Target, a proteinase inhibitor I42 chagasin domain-containing protein: MSFYNDPEIPIKVILGQTFTISLESIPSTGYTWEANYDSTVIELLKPQRFVPNTSAVGGSGLELFDFQTKQHGKTQIKMKMQREWEETPKEVKIFEVHIE

Starting nanobody (VHH), numbered sequentially rather than by an antibody scheme: QVQLVESGGGLVQPGGSLRLSCAASGFTSSIKSMAWFRQAPGKEREGVSWLLIGYDLTTYVDSVKDRFTISRHNANNTVYLQMNMLKPEDTAIYYCAASSLLIMHDNTEHYAYWGQGTQVTVSS

The two are predicted to dock like this:
């Protein structure tokens, strides 16, 4: 089992393994994370999950993105935090994925 | 600097229970995640249970699911591992680990802080 939240840490997995990207958000602000990836290389297993921060007022928490590997090699997952109606993301994080 | 001290290990019969404690001290506000690992004789250290601080998110390796419970007491910076229905294969040195990152990872490389370990022996 592997959770990743820092794009400075390469995601190193073996073909067939799953992994999770974990990102902070406050959905009540309208901002959520969306994943952009090469679907021939990796697959998002289901819609993102949200885990609330138990100590926070105002609805902050973690968005979890569970991925399955499909081909060996190197690819990127681009995570964009944006509002549905806006063109420009508030934040972008790019994760390097190494599938062996 | 963060220091972790485990306690609560011992000898117990199969089917018994133990509660391990991991007391954190030092710059504990930097800790974002904690985990329990274990190492049986002749084996590599393996992940057992994980907890993210500030979230209702815990997980377990399949072999201990529904028998072990990880929890945290905020007032004293202590993480617990309640171990029920113990089996001989649970015999190991149990280590507390911590990271400044919000991670749940079975590779030991991702955890910067480690306790000294506490022995758990399950034998009839």
């Amino acid at each position: 089992m592997s959770f990743y939240n820092d794009p400075e840490i390469p995601i190193k997995v073996i073909l067939g393994q799953t992994f999770t990207i974990s990102l902070e958000s406050i959905p009540s602000t309208g901002y959520t994370w969306e994943a952009n990836y090469d679907s021939t290389v990796i697959e998002l297993l289901k819609p993102q999950r949200f885990v609330p921060n138990t100590s926070a007022v105002g609805g902050s928490g973690l968005e979890l993105f569970d991925f399955q590997t499909k081909q060996h090699g190197k690819t990127q997952i681009k995570m964009k935090m944006q509002r549905e109606w806006e063109e420009t993301p508030k934040e972008v994080k790019i994760f390097e994925v190494h599938i062996e | 600097q963060v220091q972790l001290v485990e306690s609560g290990g011992g000898l117990v019969q199969p089917g018994g229970s133990l509660r391990l404690s991991c007391a954190a001290s030092g710059f504990t506000s930097s800790i974002k995640s904690m985990a329990w690992f274990r190492q049986a004789p002749g084996k590599e250290r393996e992940g057992v249970s994980w907890l993210l601080i500030g979230y209702d998110l815990t997980t377990y390796v399949d072999s201990v699911k529904d028998r072990f419970t990880i929890s945290r007491h905020n007032a004293n910076n202590t993480v617990y591992l309640q171990m029920n229905m113990l089996k001989p294969e649970d015999t190991a040195i149990y280590y507390c680990a911590a990271s400044s990152l919000l991670i749940m990872h079975d590779n030991t490389e991702h955890y910067a802080y480690w306790g000294q370990g506490t022995q758990v022996t399950v034998s009839s």

The site joined the target's N-terminal residues to the stretch from Val51 to Leu62, with Glu24 alongside. In the nanobody's CDR2, Gly54 formed a backbone hydrogen bond with target Thr54, Tyr55 and Leu57 supplied side-chain packing, and Thr59 touched target Met1. In CDR3, Leu102, Met104 and His105 met target Asn5, Phe3 and Tyr4, respectively. All structures and outcomes here were computed, and none was confirmed by experiment. Each trial's substitutions were made in the best design so far, the incumbent, and judged against it.

Trial 1, D56P+L57D, was predicted to bind worse. In the binder, Asp56 had only grazed target Thr54, while Leu57 had rested against target Phe3 and Val51. The variant could not be placed reliably. A charge on that greasy patch could have been costly, as could a proline constraining the loop.

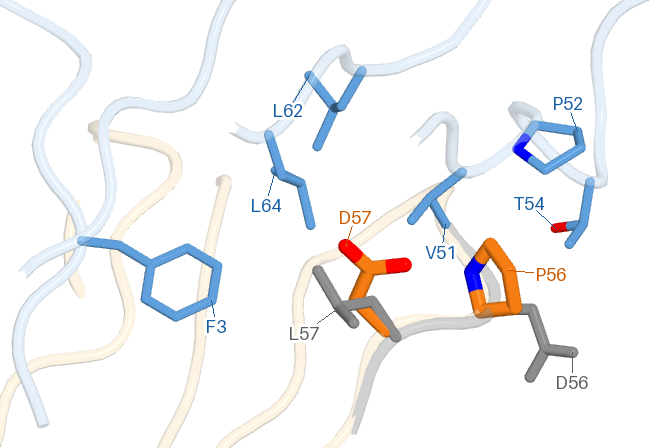
D56P+L57D laid onto the earlier pose near target Phe3, Val51 and Thr54, with old side chains gray, new ones orange and target residues blue. In every panel, a dashed line is a polar contact in that particular model; the text goes by what most predictions agree on, which may be fewer bonds.

Y55D, in trial 2, decreased predicted affinity. The binder's Tyr55 had hydrogen-bonded to target Glu24 and lain against Asn53, Gly61 and Leu62. No dependable pose emerged, but aspartate would cover little of that surface and might be repelled by Glu24.

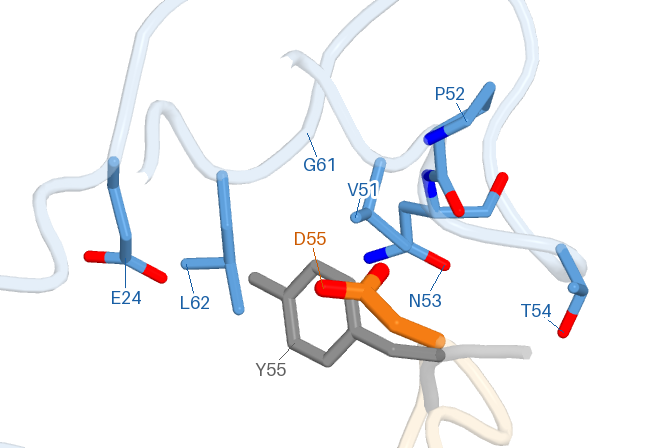
Y55D laid onto the earlier pose, with target Glu24, Asn53, Gly61 and Leu62.

In trial 3, Y55L+I103A was predicted to bind worse, and its placement was uncertain. Leucine gave up the tyrosine's ring and hydroxyl, while alanine trimmed a CDR3 side chain that had brushed target Phe3 and Asn5. The pair alone could not show which mattered.

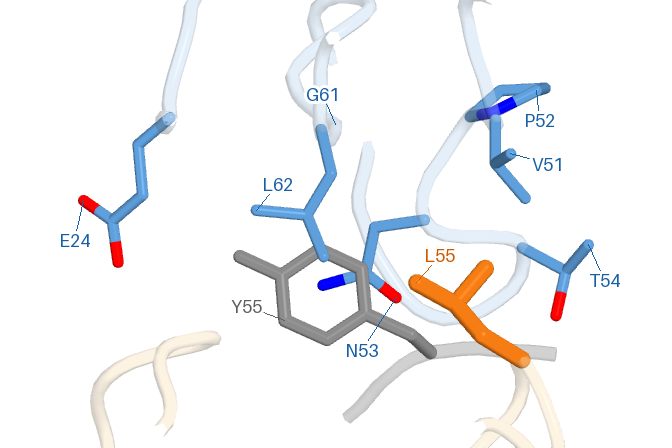
Y55L beside target Glu24, Asn53, Gly61 and Leu62.

Trial 4 made L57I, and predicted affinity stayed about the same. Isoleucine preserved the size and hydrophobicity facing target Phe3 and Val51, although the pose was too doubtful to confirm those contacts. The incumbent kept its leucine.

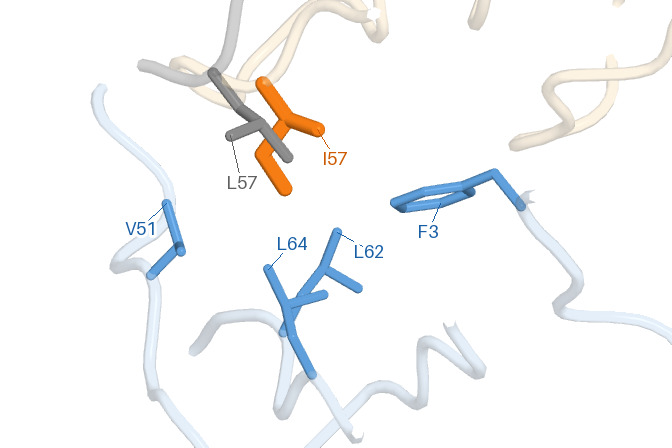
L57I near target Phe3, Val51, Leu62 and Leu64.

Y55L alone, in trial 5, was predicted to bind worse, again without a settled pose. This substitution was therefore harmful without help from I103A. Hydrophobicity apparently could not stand in for a flat ring across target Asn53, Gly61 and Leu62, or for a hydroxyl reaching Glu24.

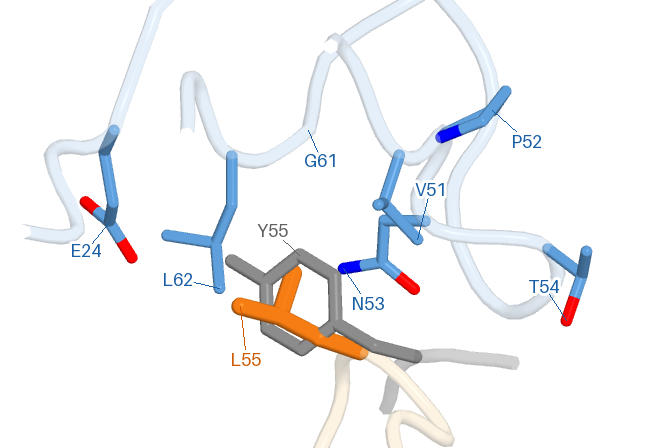
Y55L among target Glu24, Val51, Asn53 and Leu62.

With L52G in trial 6, predicted affinity decreased and no trustworthy pose was found. The binder's Leu52 had hardly touched target Leu62, so lost contact explained little. The leucine may have supported CDR2, which glycine would leave more flexible.

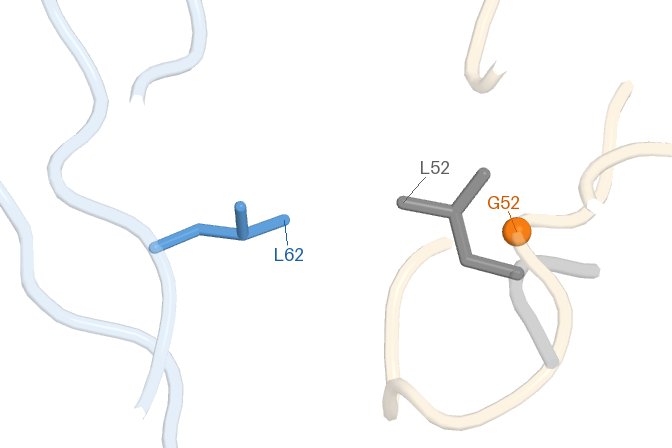
L52G beside target Leu62.

Trial 7, Y55I, was predicted to bind worse and left the binder's position unresolved. Like leucine, isoleucine offered a branched hydrocarbon that could not hydrogen-bond to target Glu24 and probably covered less of Gly61 and Leu62.

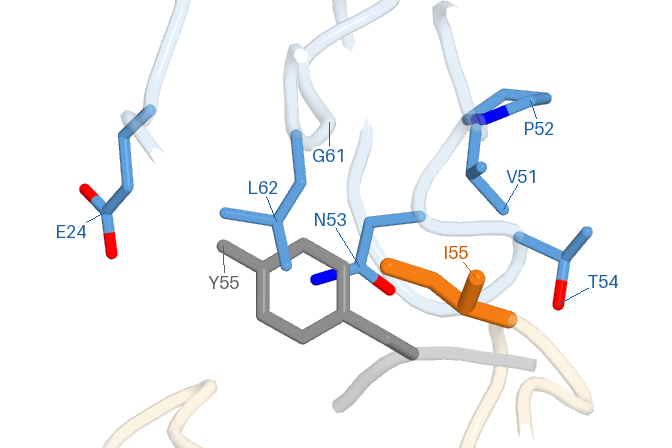
Y55I with target Glu24, Asn53, Gly61 and Leu62.

D56G+H105N, in trial 8, left predicted affinity essentially unchanged. Binder residue 56 lost its faint contact with target Thr54, and residue 105 traded a hydrogen bond to target Tyr4 for packing against Ser2. That bond seemed dispensable, unless the changes offset each other. Neither substitution was kept.

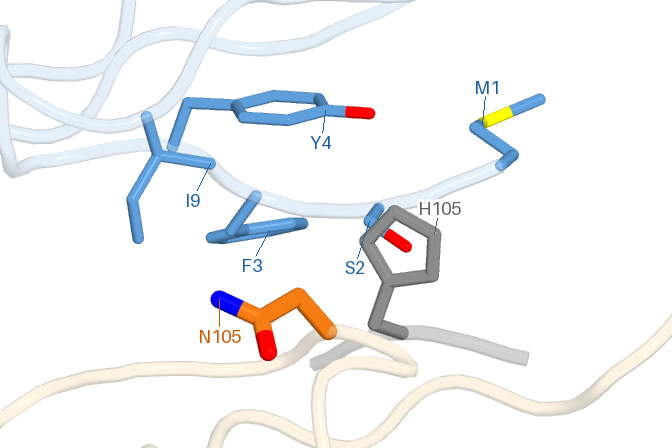
H105N near target Ser2, Phe3 and Tyr4.

Trial 9 made Y55T, which was predicted to bind about as well as the incumbent. Threonine was too short to be expected to reproduce the tyrosine's contacts with target Glu24 and Leu62, and its pose was uncertain. Its tolerance went unexplained, cautioning against treating the ring as indispensable here. The starting design remained the incumbent.

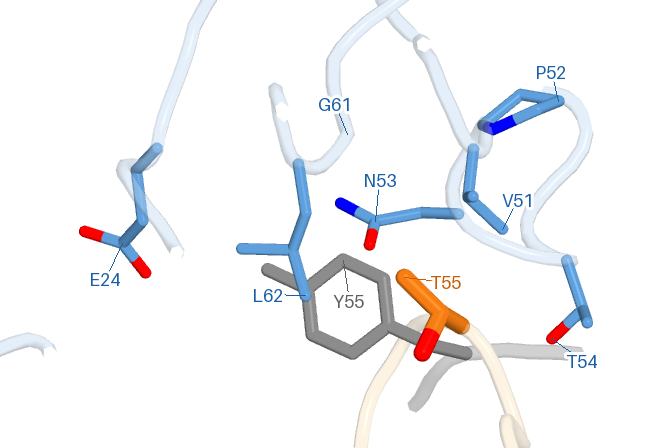
Y55T beside target Glu24, Asn53, Gly61 and Leu62.

In trial 10, G54H+D106G increased predicted affinity and became the incumbent. The binder's His54 retained the backbone pairing with target Thr54, added another hydrogen bond there, and both touched and hydrogen-bonded to target Ser55. In CDR3, Gly106 gave up the aspartate's marginal contact with target Met1, and Leu102 switched from hydrogen bonding to packing at target Asn5. The gain could have come from the new bonds, or from removing a charge and freeing CDR3.

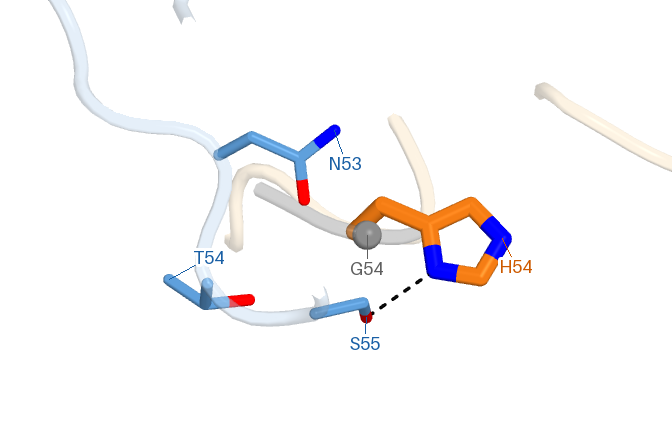
G54H with target Asn53, Thr54 and Ser55.

H105T, in trial 11, was predicted to bind far better and was carried forward. In the incumbent, His105 had leaned on target Ser2 and Tyr4, whereas threonine touched only Tyr4. Its neighbors changed too: binder Leu101 gained target Ile9, Ile103 gained Tyr4, and Leu102 left Glu24. The compact, beta-branched side chain probably let CDR3 settle its hydrophobic residues against the target's N-terminal segment.

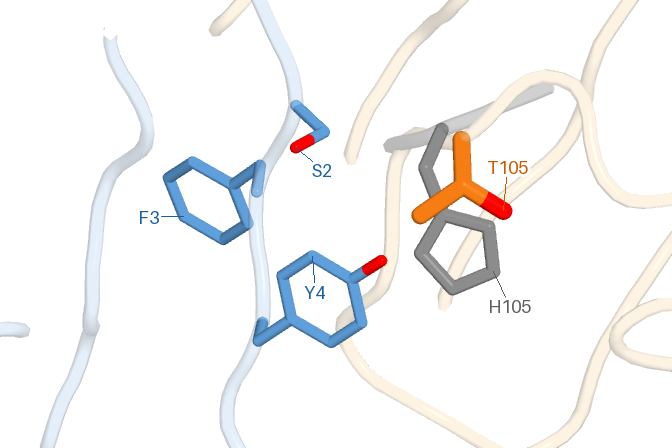
H105T near target Ser2, Phe3 and Tyr4.

For Y55M+H110F in trial 12, predicted affinity decreased sharply, and no reliable pose remained. By then the binder's Tyr55 was lying across target Val51, Pro52, Asn53, Gly61 and Leu62, without its Glu24 bond, and His110 was touching target Ile9. Flexible methionine may have filled the tyrosine's place poorly, or phenylalanine may have disturbed CDR3; the two were not separated.

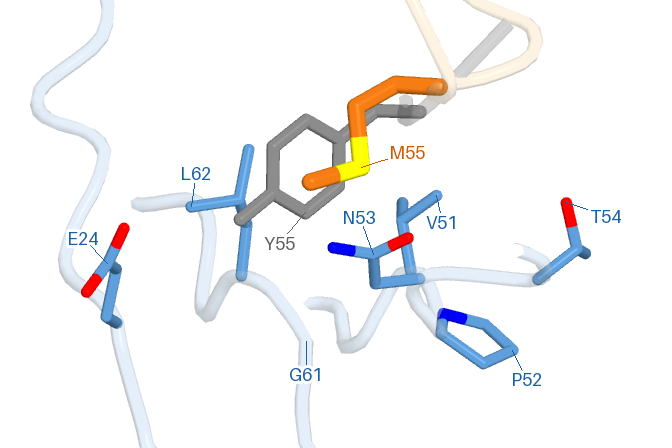
Y55M among target Val51, Pro52, Asn53, Gly61 and Leu62.

Trial 13 applied L57I to this incumbent, with little change in predicted affinity. Isoleucine held on to target Phe3 and Val51 but lost Leu64, suggesting that the first two contacts were sufficient. Leucine was retained.

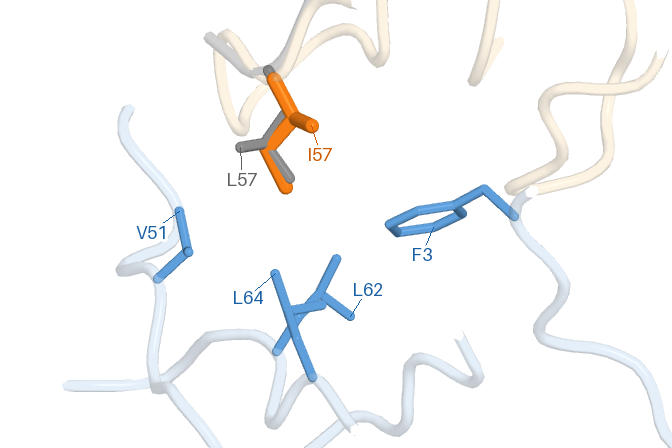
L57I facing target Phe3, Val51 and Leu64.

I103F, in trial 14, was predicted to bind far worse. The binder's Ile103 had nestled against target Tyr4 and Ile9, but phenylalanine found no consistent partner. Binder Leu101, Leu102 and Thr105 also lost their respective contacts with target Ile9, Asn5 and Tyr4, and Leu102 returned to Glu24. The larger ring apparently did not fit and unseated much of the loop.

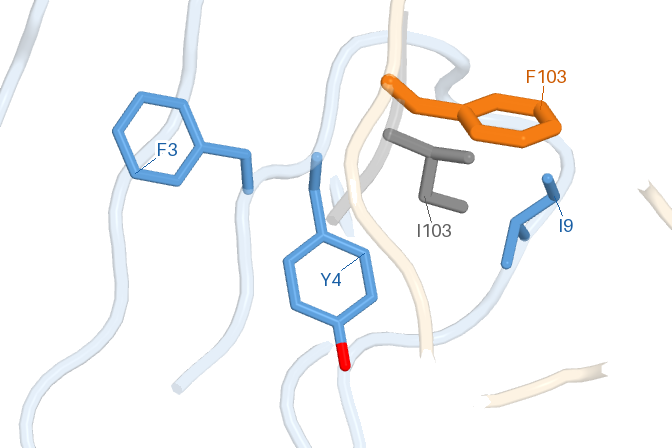
I103F near target Phe3, Tyr4 and Ile9.

In trial 15, I53V+H54G was predicted to bind better and replaced the incumbent. Binder residue 53 made no lasting target contact as either isoleucine or valine. The restored Gly54 lost target Ser55 but kept both backbone hydrogen bonds to Thr54, so the histidine side chain was not needed for them. The contacts did not explain the gain, though a more relaxed CDR2 backbone was one possibility.

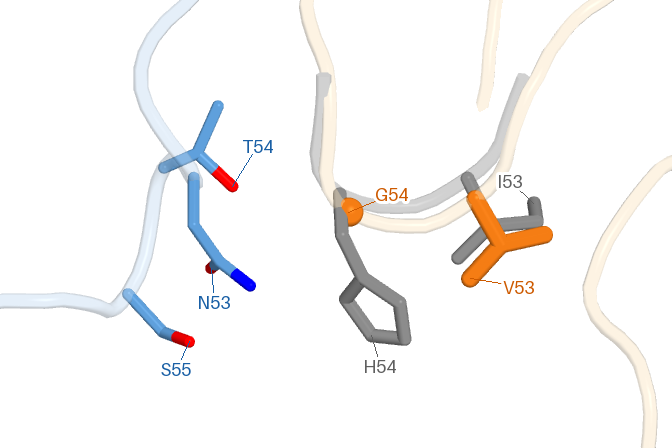
I53V+H54G with target Asn53, Thr54 and Ser55.

Y55L+I103G, in trial 16, greatly decreased predicted affinity and gave no credible pose. It removed both the binder's tyrosine ring from the surface around target Val51 and Leu62 and the isoleucine side chain from target Tyr4. Y55L had already hurt alone, and glycine may have added to the damage by loosening CDR3.

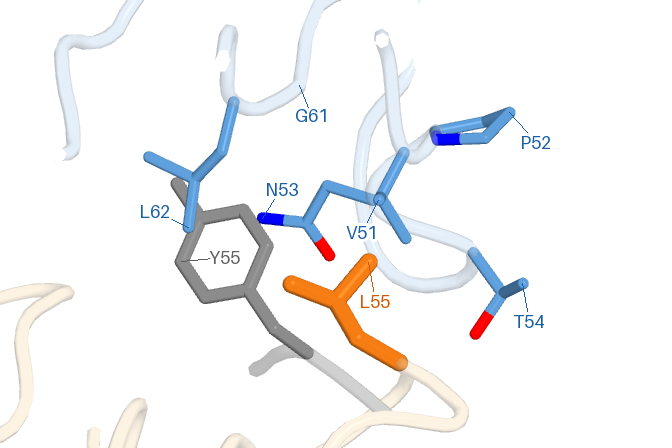
Y55L beside target Val51, Pro52, Asn53, Gly61 and Leu62.

The best design came from trial 15 and carried I53V+H105T+D106G relative to the start. It was predicted to bind far better than the starting nanobody, with a confidently modelled interface.

Final sequence: QVQLVESGGGLVQPGGSLRLSCAASGFTSSIKSMAWFRQAPGKEREGVSWLLVGYDLTTYVDSVKDRFTISRHNANNTVYLQMNMLKPEDTAIYYCAASSLLIMTGNTEHYAYWGQGTQVTVSS

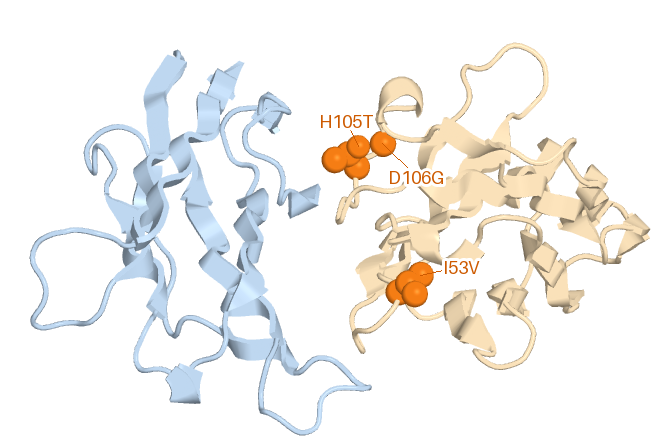
The final complex, with the target pale blue, the binder pale orange and side chains that differ from the start as orange spheres.

Overall, the predictions favored hydrophobic packing anchored by backbone hydrogen bonds. In CDR2, they favored Tyr55 spread over target Val51, Pro52, Asn53, Gly61 and Leu62, and leucine or isoleucine at 57 against target Phe3 and Val51. Binder Leu52, which finally also touched Phe3, was worth keeping, while glycine sufficed at 54 to pair with the backbone of target Thr54.

In CDR3, the predictions favored compact Thr105 and aliphatic Ile103 against target Tyr4, with Thr105 the clearest single gain. Around them, binder Met104 lay against target Phe3 and paired with its backbone, Leu102 met Asn5, and Leu101 and His110 met Ile9. The substitutions to avoid were aspartate, leucine or isoleucine at binder position 55, glycine at 52 and phenylalanine at 103. Proline at 56, aspartate at 57, methionine at 55, phenylalanine at 110, and alanine or glycine at 103 were also suspect, but were tested only in combination.